# Designing a minibinder against an XkdN-like protein

The target is an XkdN-like protein from Lactobacillaceae.

Target sequence: MTTSIEAFLAPNVTPIENAEVNFDRFKAPFIVKPLSQAEAETIRKANMKREKNKLGGTTAQLNQNGYVDGLILAAVVQPDLNNADLQKSYGTPGKPLDTLRAMLLAGEYAELGNQVQKVSGFDEEEDVDEVAEDVKN

Starting binder sequence: SLVVIIPLDIPADGKVIVRLKDGMLTATVIGNDDLDIDAVIWGGRLRITIFFKDDPAKRATLTLPWKNKKEGEIEIELKRKDDKTAEARIRN

Folding the sequences together gives this model.
Amino acid sequence: MTTSIEAFLAPNVTPIENAEVNFDRFKAPFIVKPLSQAEAETIRKANMKREKNKLGGTTAQLNQNGYVDGLILAAVVQPDLNNADLQKSYGTPGKPLDTLRAMLLAGEYAELGNQVQKVSGFDEEEDVDEVAEDVKN
Amino acid sequence: SLVVIIPLDIPADGKVIVRLKDGMLTATVIGNDDLDIDAVIWGGRLRITIFFKDDPAKRATLTLPWKNKKEGEIEIELKRKDDKTAEARIRN
């Protein structure tokens, strides 16, 4: 067995740590976990469909909001969004995603999504402004 | 109004329209029945993958910045250049 394959075995790979997300309105942090490619792909497929269009091509439709919501819901490990008391306190029994969306201000929800992206390996340092400046200039 | 030209490693003609409206991201290939398409917005970028239906390993990925968070449309014209490549002309 070569040393190179040993480096990729699951027990020998350093796990990526969860991220804490602090919002001033809450006395404890939100905690989000990294999402694997396999997890993200499952959520994407659940929000996608394909159809033939009448001009002979293919149309792929992604419920982009459902995809992003699904990723965020899958990543949140604290609070426990399945907790019945939490859900009732926001008037959303049985609905963990609706509970999360009711808990947070729009800007807080957007920031939670940004942190899920970051912990999952989407690097915010890739500077969209640098690419856009090449086009503008 | 701006036209950006990007080479792609896919030997295909066609027209691609990607639209985000009301939370739905729609990616359509027109003028080439051999092609299929996927698109996703994540991390502030629109990633478009164009591939052959009967050989999905023959594929190209185009990554573009996404300035419009709620709505937008991008048109891409594919012009085959040779047996391996095309040019993508991008208009938004």
């Amino acid at each position: 067995m070569t040393t190179s394959i040993e480096a990729f075995l699951a027990p020998n790979v350093t796990p990526i740590e969860n991220a804490e997300v602090n919002f001033d309105r809450f006395k404890a942090p939100f905690i989000v976990k990294p999402l694997s490619q396999a997890e993200a792909e499952t959520i994407r497929k659940a929000n996608m469909k394909r159809e033939k269009n009448k001009l002979g091509g293919t149309t792929a439709q992604l419920n982009q909001n459902g995809y992003v919501d699904g990723l965020i819901l899958a990543a949140v490990v604290q609070p426990d969004l399945n907790n019945a008391d939490l859900q009732k306190s926001y008037g959303t029994p049985g609905k963990p995603l609706d509970t999360l969306r009711a808990m947070l201000l729009a800007g807080e929800y957007a920031e939670l999504g940004n942190q899920v992206q970051k912990v999952s390996g989407f690097d915010e340092e890739e500077d969209v402004d640098e690419v856009a400046e090449d086009v503008k200039n | 109004s701006l036209v950006v030209i990007i080479p792609l490693d896919i030997p295909a003609d066609g027209k691609v329209i990607v639209r985000l409206k009301d939370g739905m991201l729609t990616a359509t290939v027109i003028g080439n029945d051999d092609l299929d398409i996927d698109a996703v917005i994540w991390g502030g970028r629109l990633r478009i993958t164009i591939f052959f239906k009967d050989d999905p390993a023959k594929r190209a990925t185009l990554t573009l910045p996404w300035k419009n968070k709620k709505e937008g449309e991008i048109e891409i014209e594919l012009k085959r250049k040779d047996d391996k490549t095309a040019e993508a002309r991008i208009r938004n």

All structures and effects on binding described here are predicted by computation, and none is an experimental result.

## The binder's third and fourth strands

The first mutant combines Leu25Ile and Asp33Pro, and in silico it performs on a par with the parent sequence, here the starting binder. Binder Ile25 keeps the backbone hydrogen bonding and packing with target Leu62 and also reaches target Gln64, while Pro33 only grazes target Gly56. Isoleucine suits strands, which may explain the tolerance. Only a mutant that outperforms the parent sequence replaces it, so neither replacement is kept.

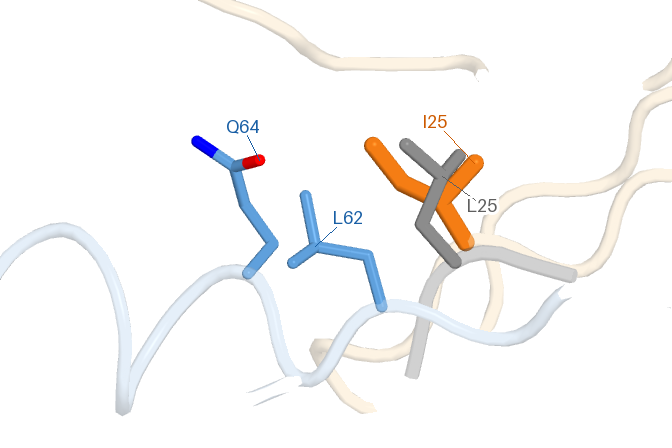
Leu25Ile beside target Leu62 and Gln64, with the old side chain in gray, the new one in orange and target residues in blue. Each close-up shows one of several predicted models, with close polar atoms joined by dashes; the text follows the consensus of the predictions, so the two can differ.

Leu20Val, Ala27Arg and Thr28Tyr together underperform by a wide margin in silico. In the parent sequence, Leu20 rests against target Gln64, Ala27 pairs its backbone with target Ala60, and Thr28 hydrogen-bonds to target Thr59. The mutant has no reliably predicted binding arrangement. Two bulky side chains may disturb the pairing between binder and target strands, but no single replacement can be blamed.

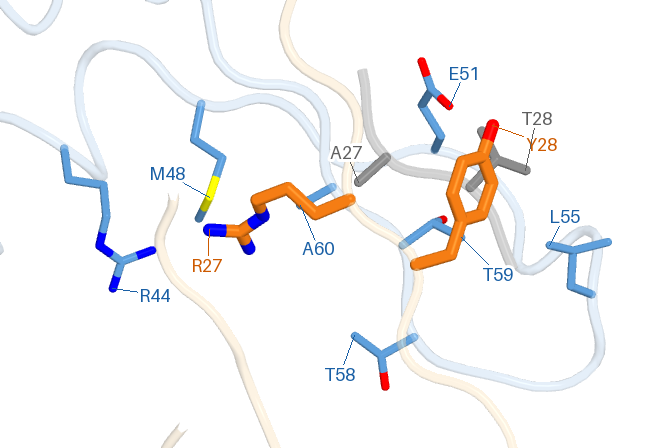
Ala27Arg and Thr28Tyr, with target residues including Thr58, Thr59 and Ala60.

With Leu2Ala and Asp36Ile, performance in silico is essentially unchanged. Binder residue 36 trades its salt bridge with target Arg50 for packing against that arginine, and Ala2 brushes target Val135. Binder Ile37 and Lys53 lose hydrogen bonds, while Gly31 and Asn32 gain backbone bonds with the target's Leu55–Gly56 turn. The salt bridge seems dispensable when other contacts compensate.

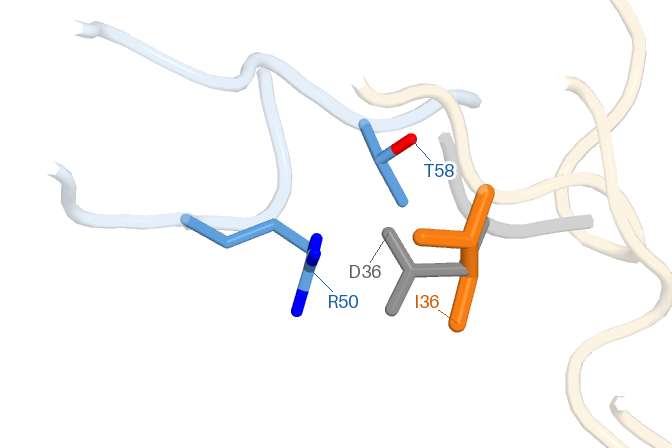
Asp36Ile with target Arg50 and Thr58.

The mutant carrying Val4Met and Ile41Met also matches the parent sequence in silico. Binder Met4 reaches target Val131, where valine had no lasting contact, and Met41 retains the backbone hydrogen bond to target Gln64, which needs no particular side chain. Elsewhere, binder Val40 gains contact with target Arg44 and Val29 loses its bond to target Asn53.

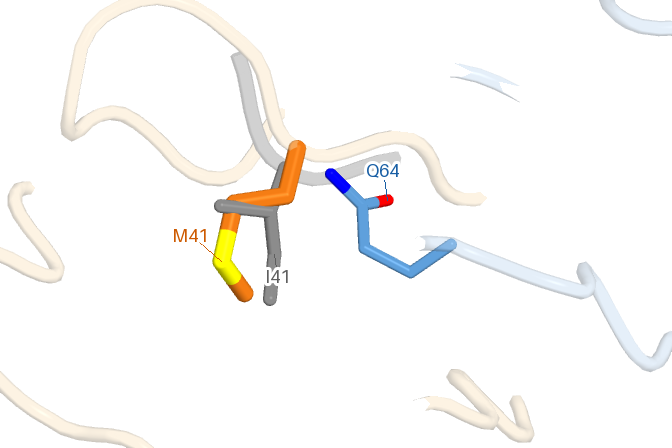
Ile41Met next to target Gln64.

Pairing Leu35Phe with Asp38Glu gives a mutant that underperforms in silico. Binder Glu38 preserves the salt bridges to target Arg44 and Arg50 and adds packing against target Met48 and Arg50. Phe35 loses leucine's faint contact with target Thr58. These contacts do not explain the decline, but they show that keeping charge pairs is no guarantee.

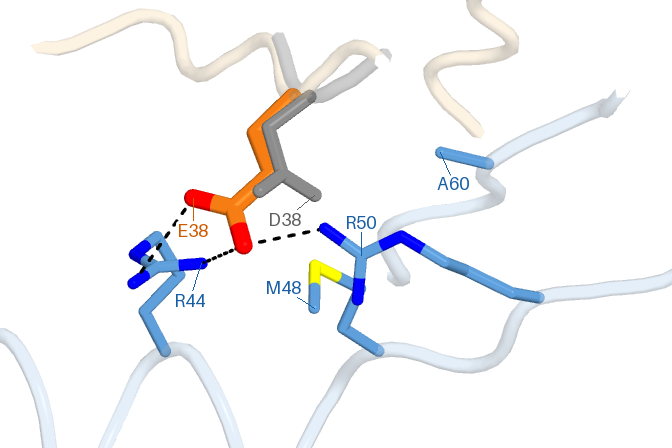
Asp38Glu among target Arg44, Met48, Arg50 and Ala60.

Next come Gly23Ala and Leu25Phe, which underperform severely in silico. In the parent sequence, Gly23 makes backbone hydrogen bonds with target Gln64 and Asn65, and Leu25 pairs with target Leu62. No dependable complex is predicted for the mutant. Glycine can adopt backbone angles that strain alanine, and phenylalanine needs more room than leucine or isoleucine, so either replacement could be responsible.

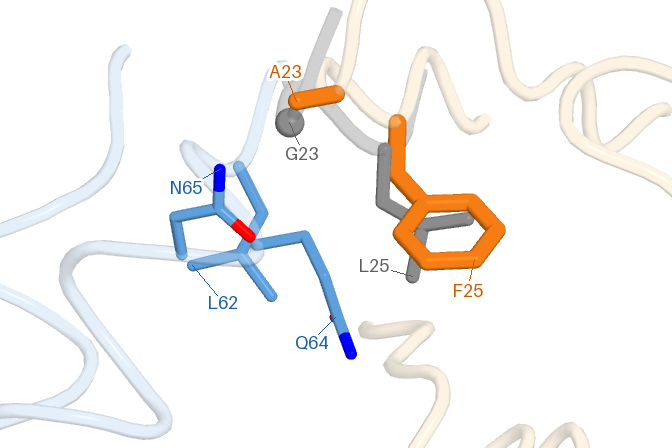
Leu25Phe and Gly23Ala with target Leu62, Gln64 and Asn65.

A mutant with Val29Gly, Asp36Glu and Asp38Ser heavily underperforms the parent sequence in silico. Binder Val29 normally bonds through its backbone to target Asn53 and Thr58, and the two aspartates pair with target arginines. The mutant's placement is too uncertain to read new contacts. Glycine may loosen the third strand just as the charge pairing on the fourth is altered.

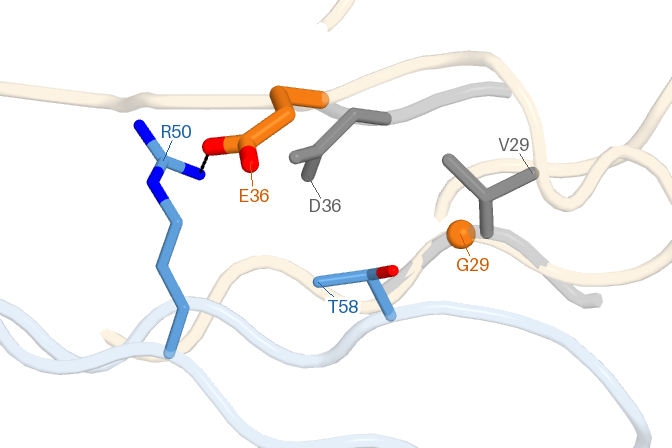
Val29Gly and Asp36Glu with target Arg50 and Thr58.

Thr26Ser with Asp38Val makes no appreciable difference in silico. Binder Ser26 only skims target Gln61, where threonine packed. Val38 gives up both salt bridges and instead lies against target Arg44 and Met48, and the binder shifts position. Methionine and the hydrocarbon part of arginine offer nonpolar surface, which may let packing substitute for charge.

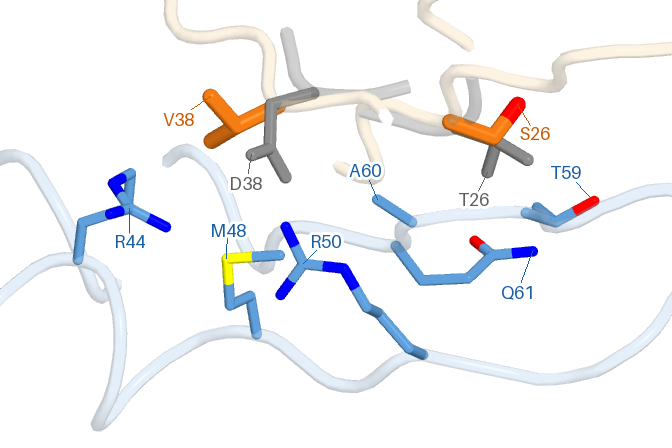
Asp38Val and Thr26Ser with target Arg44, Met48, Arg50 and Thr59 to Gln61.

Leu25Ile returns alongside Ile41Thr, and this mutant underperforms in silico. Binder Ile25 behaves as before, while Thr41 adds a hydrogen bond to target Gln64 on top of its backbone bond. Because Ile25 was tolerated earlier, suspicion falls on Thr41. Position 41 may prefer a larger nonpolar side chain, such as isoleucine or methionine, despite the extra bond.

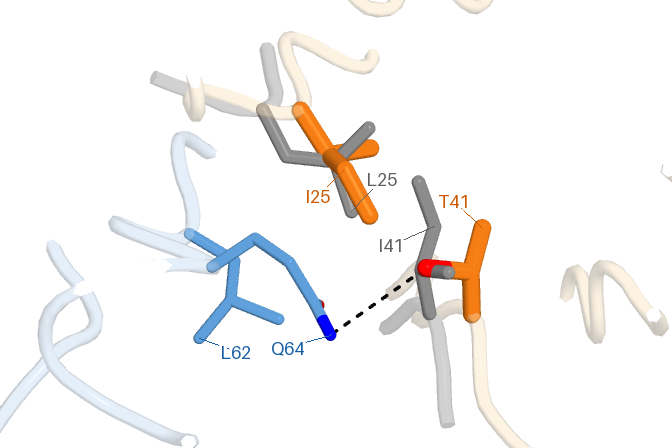
Leu25Ile and Ile41Thr with target Leu62 and Gln64.

## The helix-facing patch and the strand edges

Trp42Leu and Thr63Val together outperform the parent sequence by a wide margin in silico. Binder Trp42 lay against target Val68, Leu71, Gln117 and Phe122; leucine keeps the last two and meets target Tyr67. Binder Ile41 now packs against target Gln64, and Val63, on the sixth strand, grazes target Val131. A smaller side chain may settle more easily against the helices, and valine favors strand structure, but their contributions cannot be separated. This mutant becomes the parent sequence.

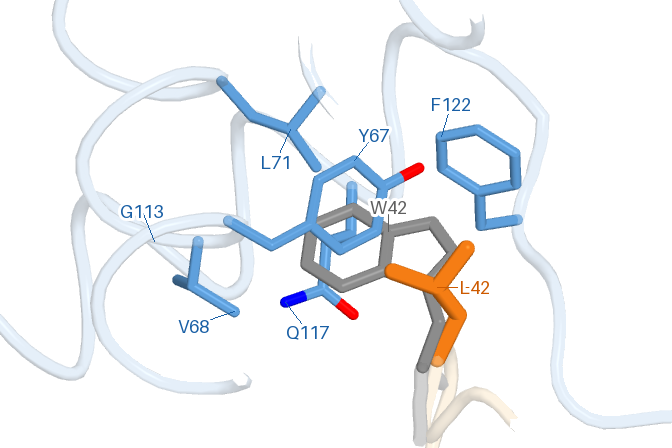
Trp42Leu with target residues including Tyr67, Val68, Leu71, Gln117 and Phe122.

Against this new parent sequence, the combination of Leu35Arg, Asp38Gly and Lys67Arg underperforms in silico. Binder Arg35 gains a backbone hydrogen bond to target Thr58, and Arg67 barely reaches target Val128. Gly38 loses the salt bridges to target Arg44 and Arg50 and, unlike valine, offers no packing in exchange, a plausible source of the decline.

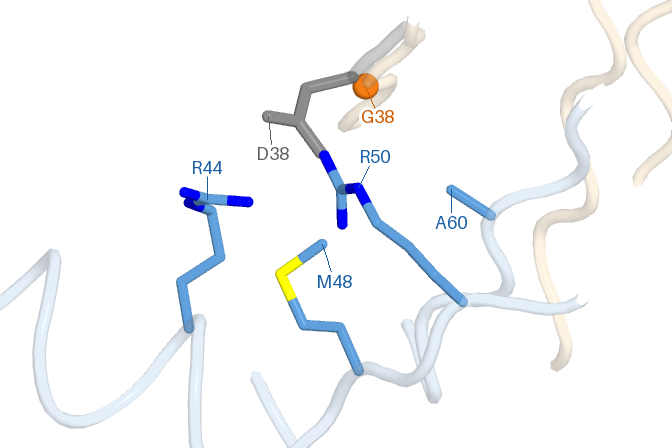
Asp38Gly with target Arg44, Met48, Arg50 and Ala60.

Thr28Asp and Leu35Ala leave performance in silico about level. Binder Asp28 keeps the hydrogen bond to target Thr59 and adds packing, while Ala35 touches target Thr58 as lightly as leucine did. Farther away, binder Arg45 and Arg47 engage target Glu125. A small polar residue appears sufficient at position 28.

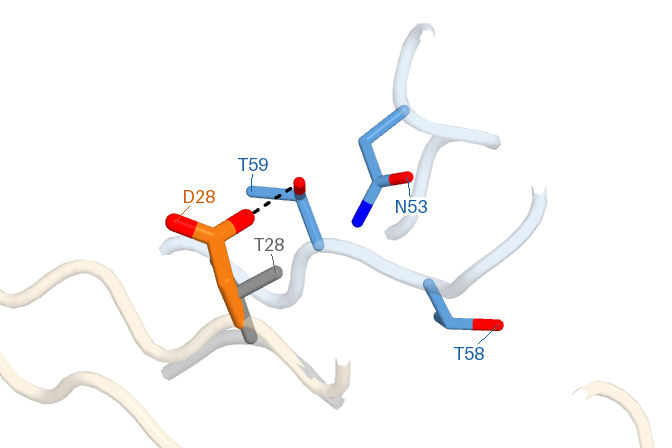
Thr28Asp with target Asn53, Thr58 and Thr59.

The mutant with Met24Trp and Leu42Gln neither outperforms nor underperforms in silico. Binder Trp24 extends methionine's packing on target Leu62 and Asn63 to Lys49 and Gln61. Gln42 hydrogen-bonds to target Tyr67 and still rests on Phe122. Position 42 may therefore accept a medium-sized polar side chain, although a gain at 24 could be masking a loss.

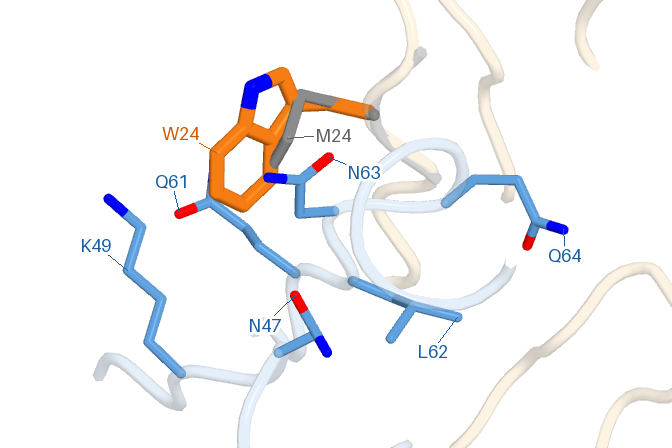
Met24Trp with target residues including Lys49, Gln61, Leu62 and Asn63.

Combining Ile37Asn, Asp38Gly and Val63Ile makes the binder underperform drastically in silico. Binder Asn37 keeps the backbone bond to target Arg50, and Ile63 grazes target Val131 as valine did, but Gly38 again forfeits both salt bridges. Asparagine and glycine are poor strand formers, so placing them side by side may also destabilize the fourth strand.

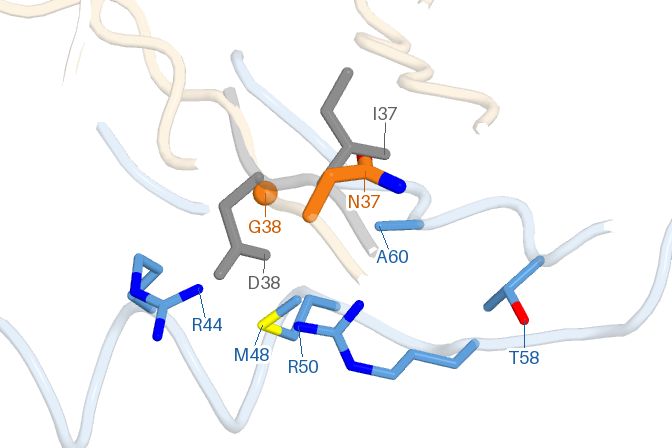
Ile37Asn and Asp38Gly with target Arg44, Met48, Arg50, Thr58 and Ala60.

## The target's acidic tail and the binder's loops

With Val4Tyr, Gly43Ala and Glu87Ser, the mutant outperforms the parent sequence in silico. Binder Val4 barely reached the target's acidic tail, whereas tyrosine packs against target Val128 and Asp129 and hydrogen-bonds to the latter. Ala43 keeps the backbone bond to target Gln117 and adds contact with Asp123; Ser87 has no steady contact. Binder Ile6 and Arg45 also gain packing on the tail. A better-held tail may explain the improvement, and all three replacements pass into the new parent sequence.

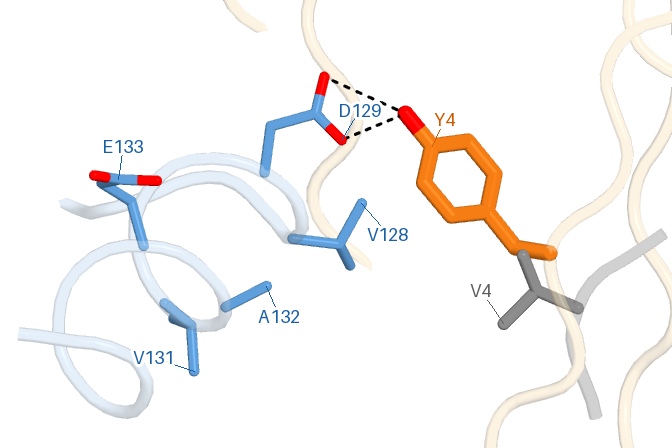
Val4Tyr with target Val128, Asp129 and Val131 to Glu133.

The reversions Tyr4Val and Val63Thr underperform in silico. In the current parent sequence, Val63 packs along target Glu125 to Asp127 and pairs its backbone with target Val128. Threonine, similar in shape but polar, barely touches this stretch. Binder Val4 has no lasting contact, and Arg45 loses its salt bridge to target Glu130. The two positions seem to help hold the tail, though their shares are unknown.

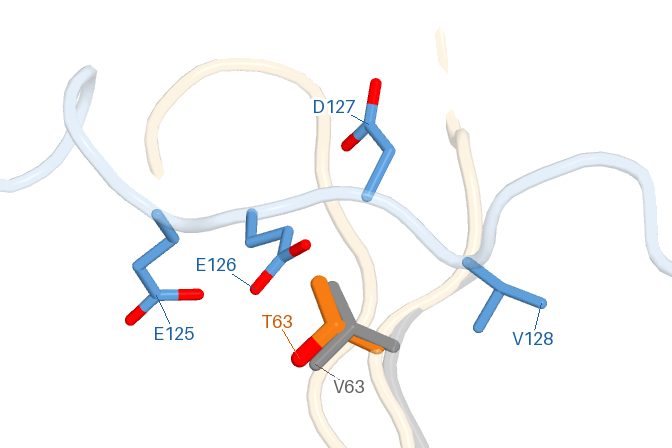
Val63Thr with target Glu125 to Val128.

Asp33Thr with Val63Ala likewise underperforms the parent sequence in silico. Binder Thr33 only brushes target Gly56. Ala63 keeps the backbone pairing with target Val128 but loses valine's packing, and binder Tyr4 slips off Val128. Since a similarly faint contact was tolerated with Pro33, the smaller side chain at 63 is the likelier cause.

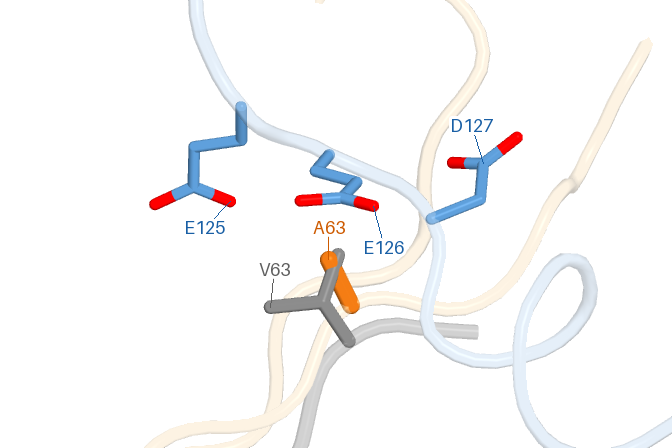
Val63Ala with target Glu125, Glu126 and Asp127.

The mutant bearing Ala27Ser, Val29Leu and Arg45Leu underperforms sharply in silico. Binder Ser27 adds a hydrogen bond to the backbone of target Ala60, while Leu29 keeps its pairing with target Thr58 but loses the bond to Asn53. Arg45 had bonded to target Glu125, packed on Asp127 and formed a salt bridge with Glu130; leucine merely rests against target Glu124. Binder Tyr4 and Ile6 lose tail contacts too. Removing a positive charge beside so many acidic residues probably matters, though the strand replacements may contribute.

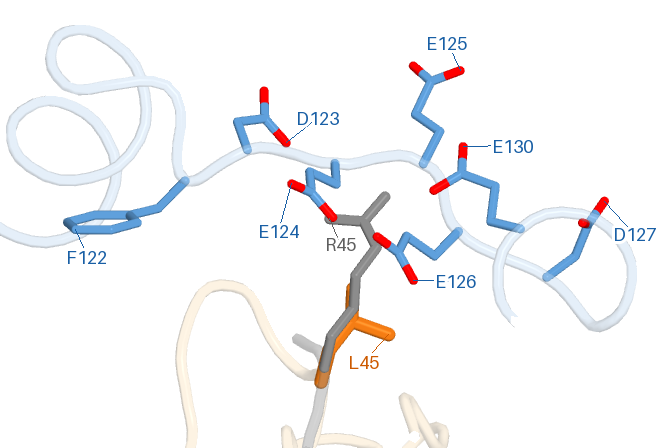
Arg45Leu with target Phe122 to Asp127 and Glu130.

Asn32Ser and Phe51Leu produce a mutant that ties with the parent sequence in silico. Binder Ser32 grazes target Gly57 as asparagine did, and Leu51 loses a marginal contact with target Arg50. Both positions lie at the fringe of the interface, consistent with the lack of change.

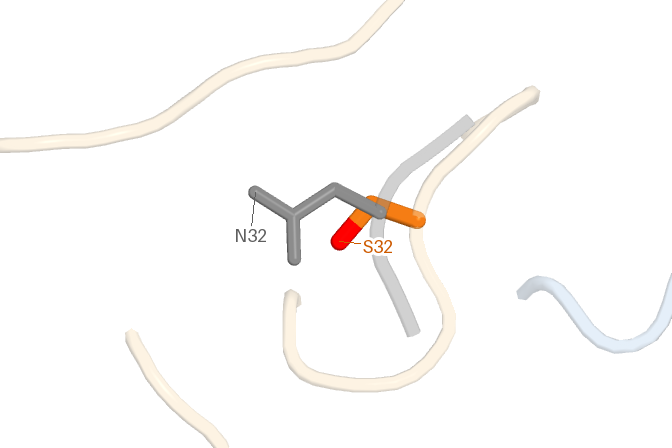
Asn32Ser, with no target residue close enough to be drawn.

## What the target wants from a binder

The best design carries Val4Tyr, Trp42Leu, Gly43Ala, Thr63Val and Glu87Ser. It far outperforms the starting binder in silico, and its interface is predicted with confidence.

Final binder sequence: SLVYIIPLDIPADGKVIVRLKDGMLTATVIGNDDLDIDAVILAGRLRITIFFKDDPAKRATLVLPWKNKKEGEIEIELKRKDDKTASARIRN

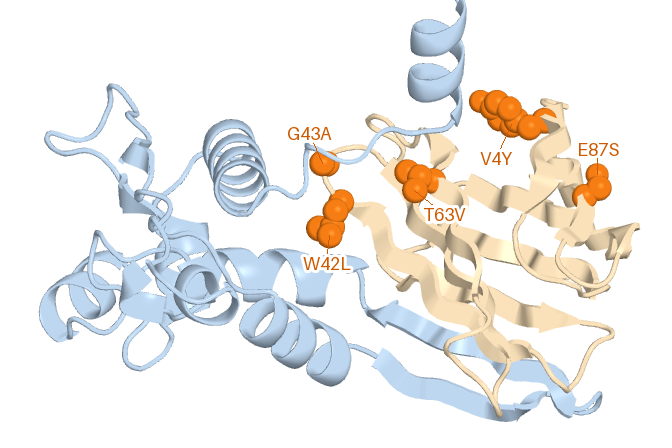
The final complex, with the target in pale blue, the binder in pale orange and side chains that differ from the start as orange spheres.

The predictions favor an intact backbone pairing of binder residues 23 to 29 with target Thr58 to Asn65. They support glycine at binder position 23, leucine or isoleucine at 25, alanine at 27, a small polar residue at 28 and valine at 29. Bulky replacements at 25, 27 and 28 are best avoided, although they were tested only in combinations.

On the binder's fourth strand, the predictions favor isoleucine at 37 and isoleucine or methionine at 41. Aspartates at 36 and 38 complement the target's arginines, and nonpolar packing can stand in at either position, but every mutant with glycine at 38 underperforms. At 42, facing target Tyr67, Gln117 and Phe122, the favored designs carry a medium-sized side chain in place of tryptophan.

Along the target's acidic tail, the predictions favor binder tyrosine at 4, alanine at 43, arginine at 45 and valine at 63, with Arg47 providing another salt bridge. Together these supply positive charge for the target's carboxylates and packing surface for the stretch around its Val128. Avoid removing the charge at 45, shrinking the side chain at 63 or making it polar, and assuming that an added hydrogen bond will improve predicted binding.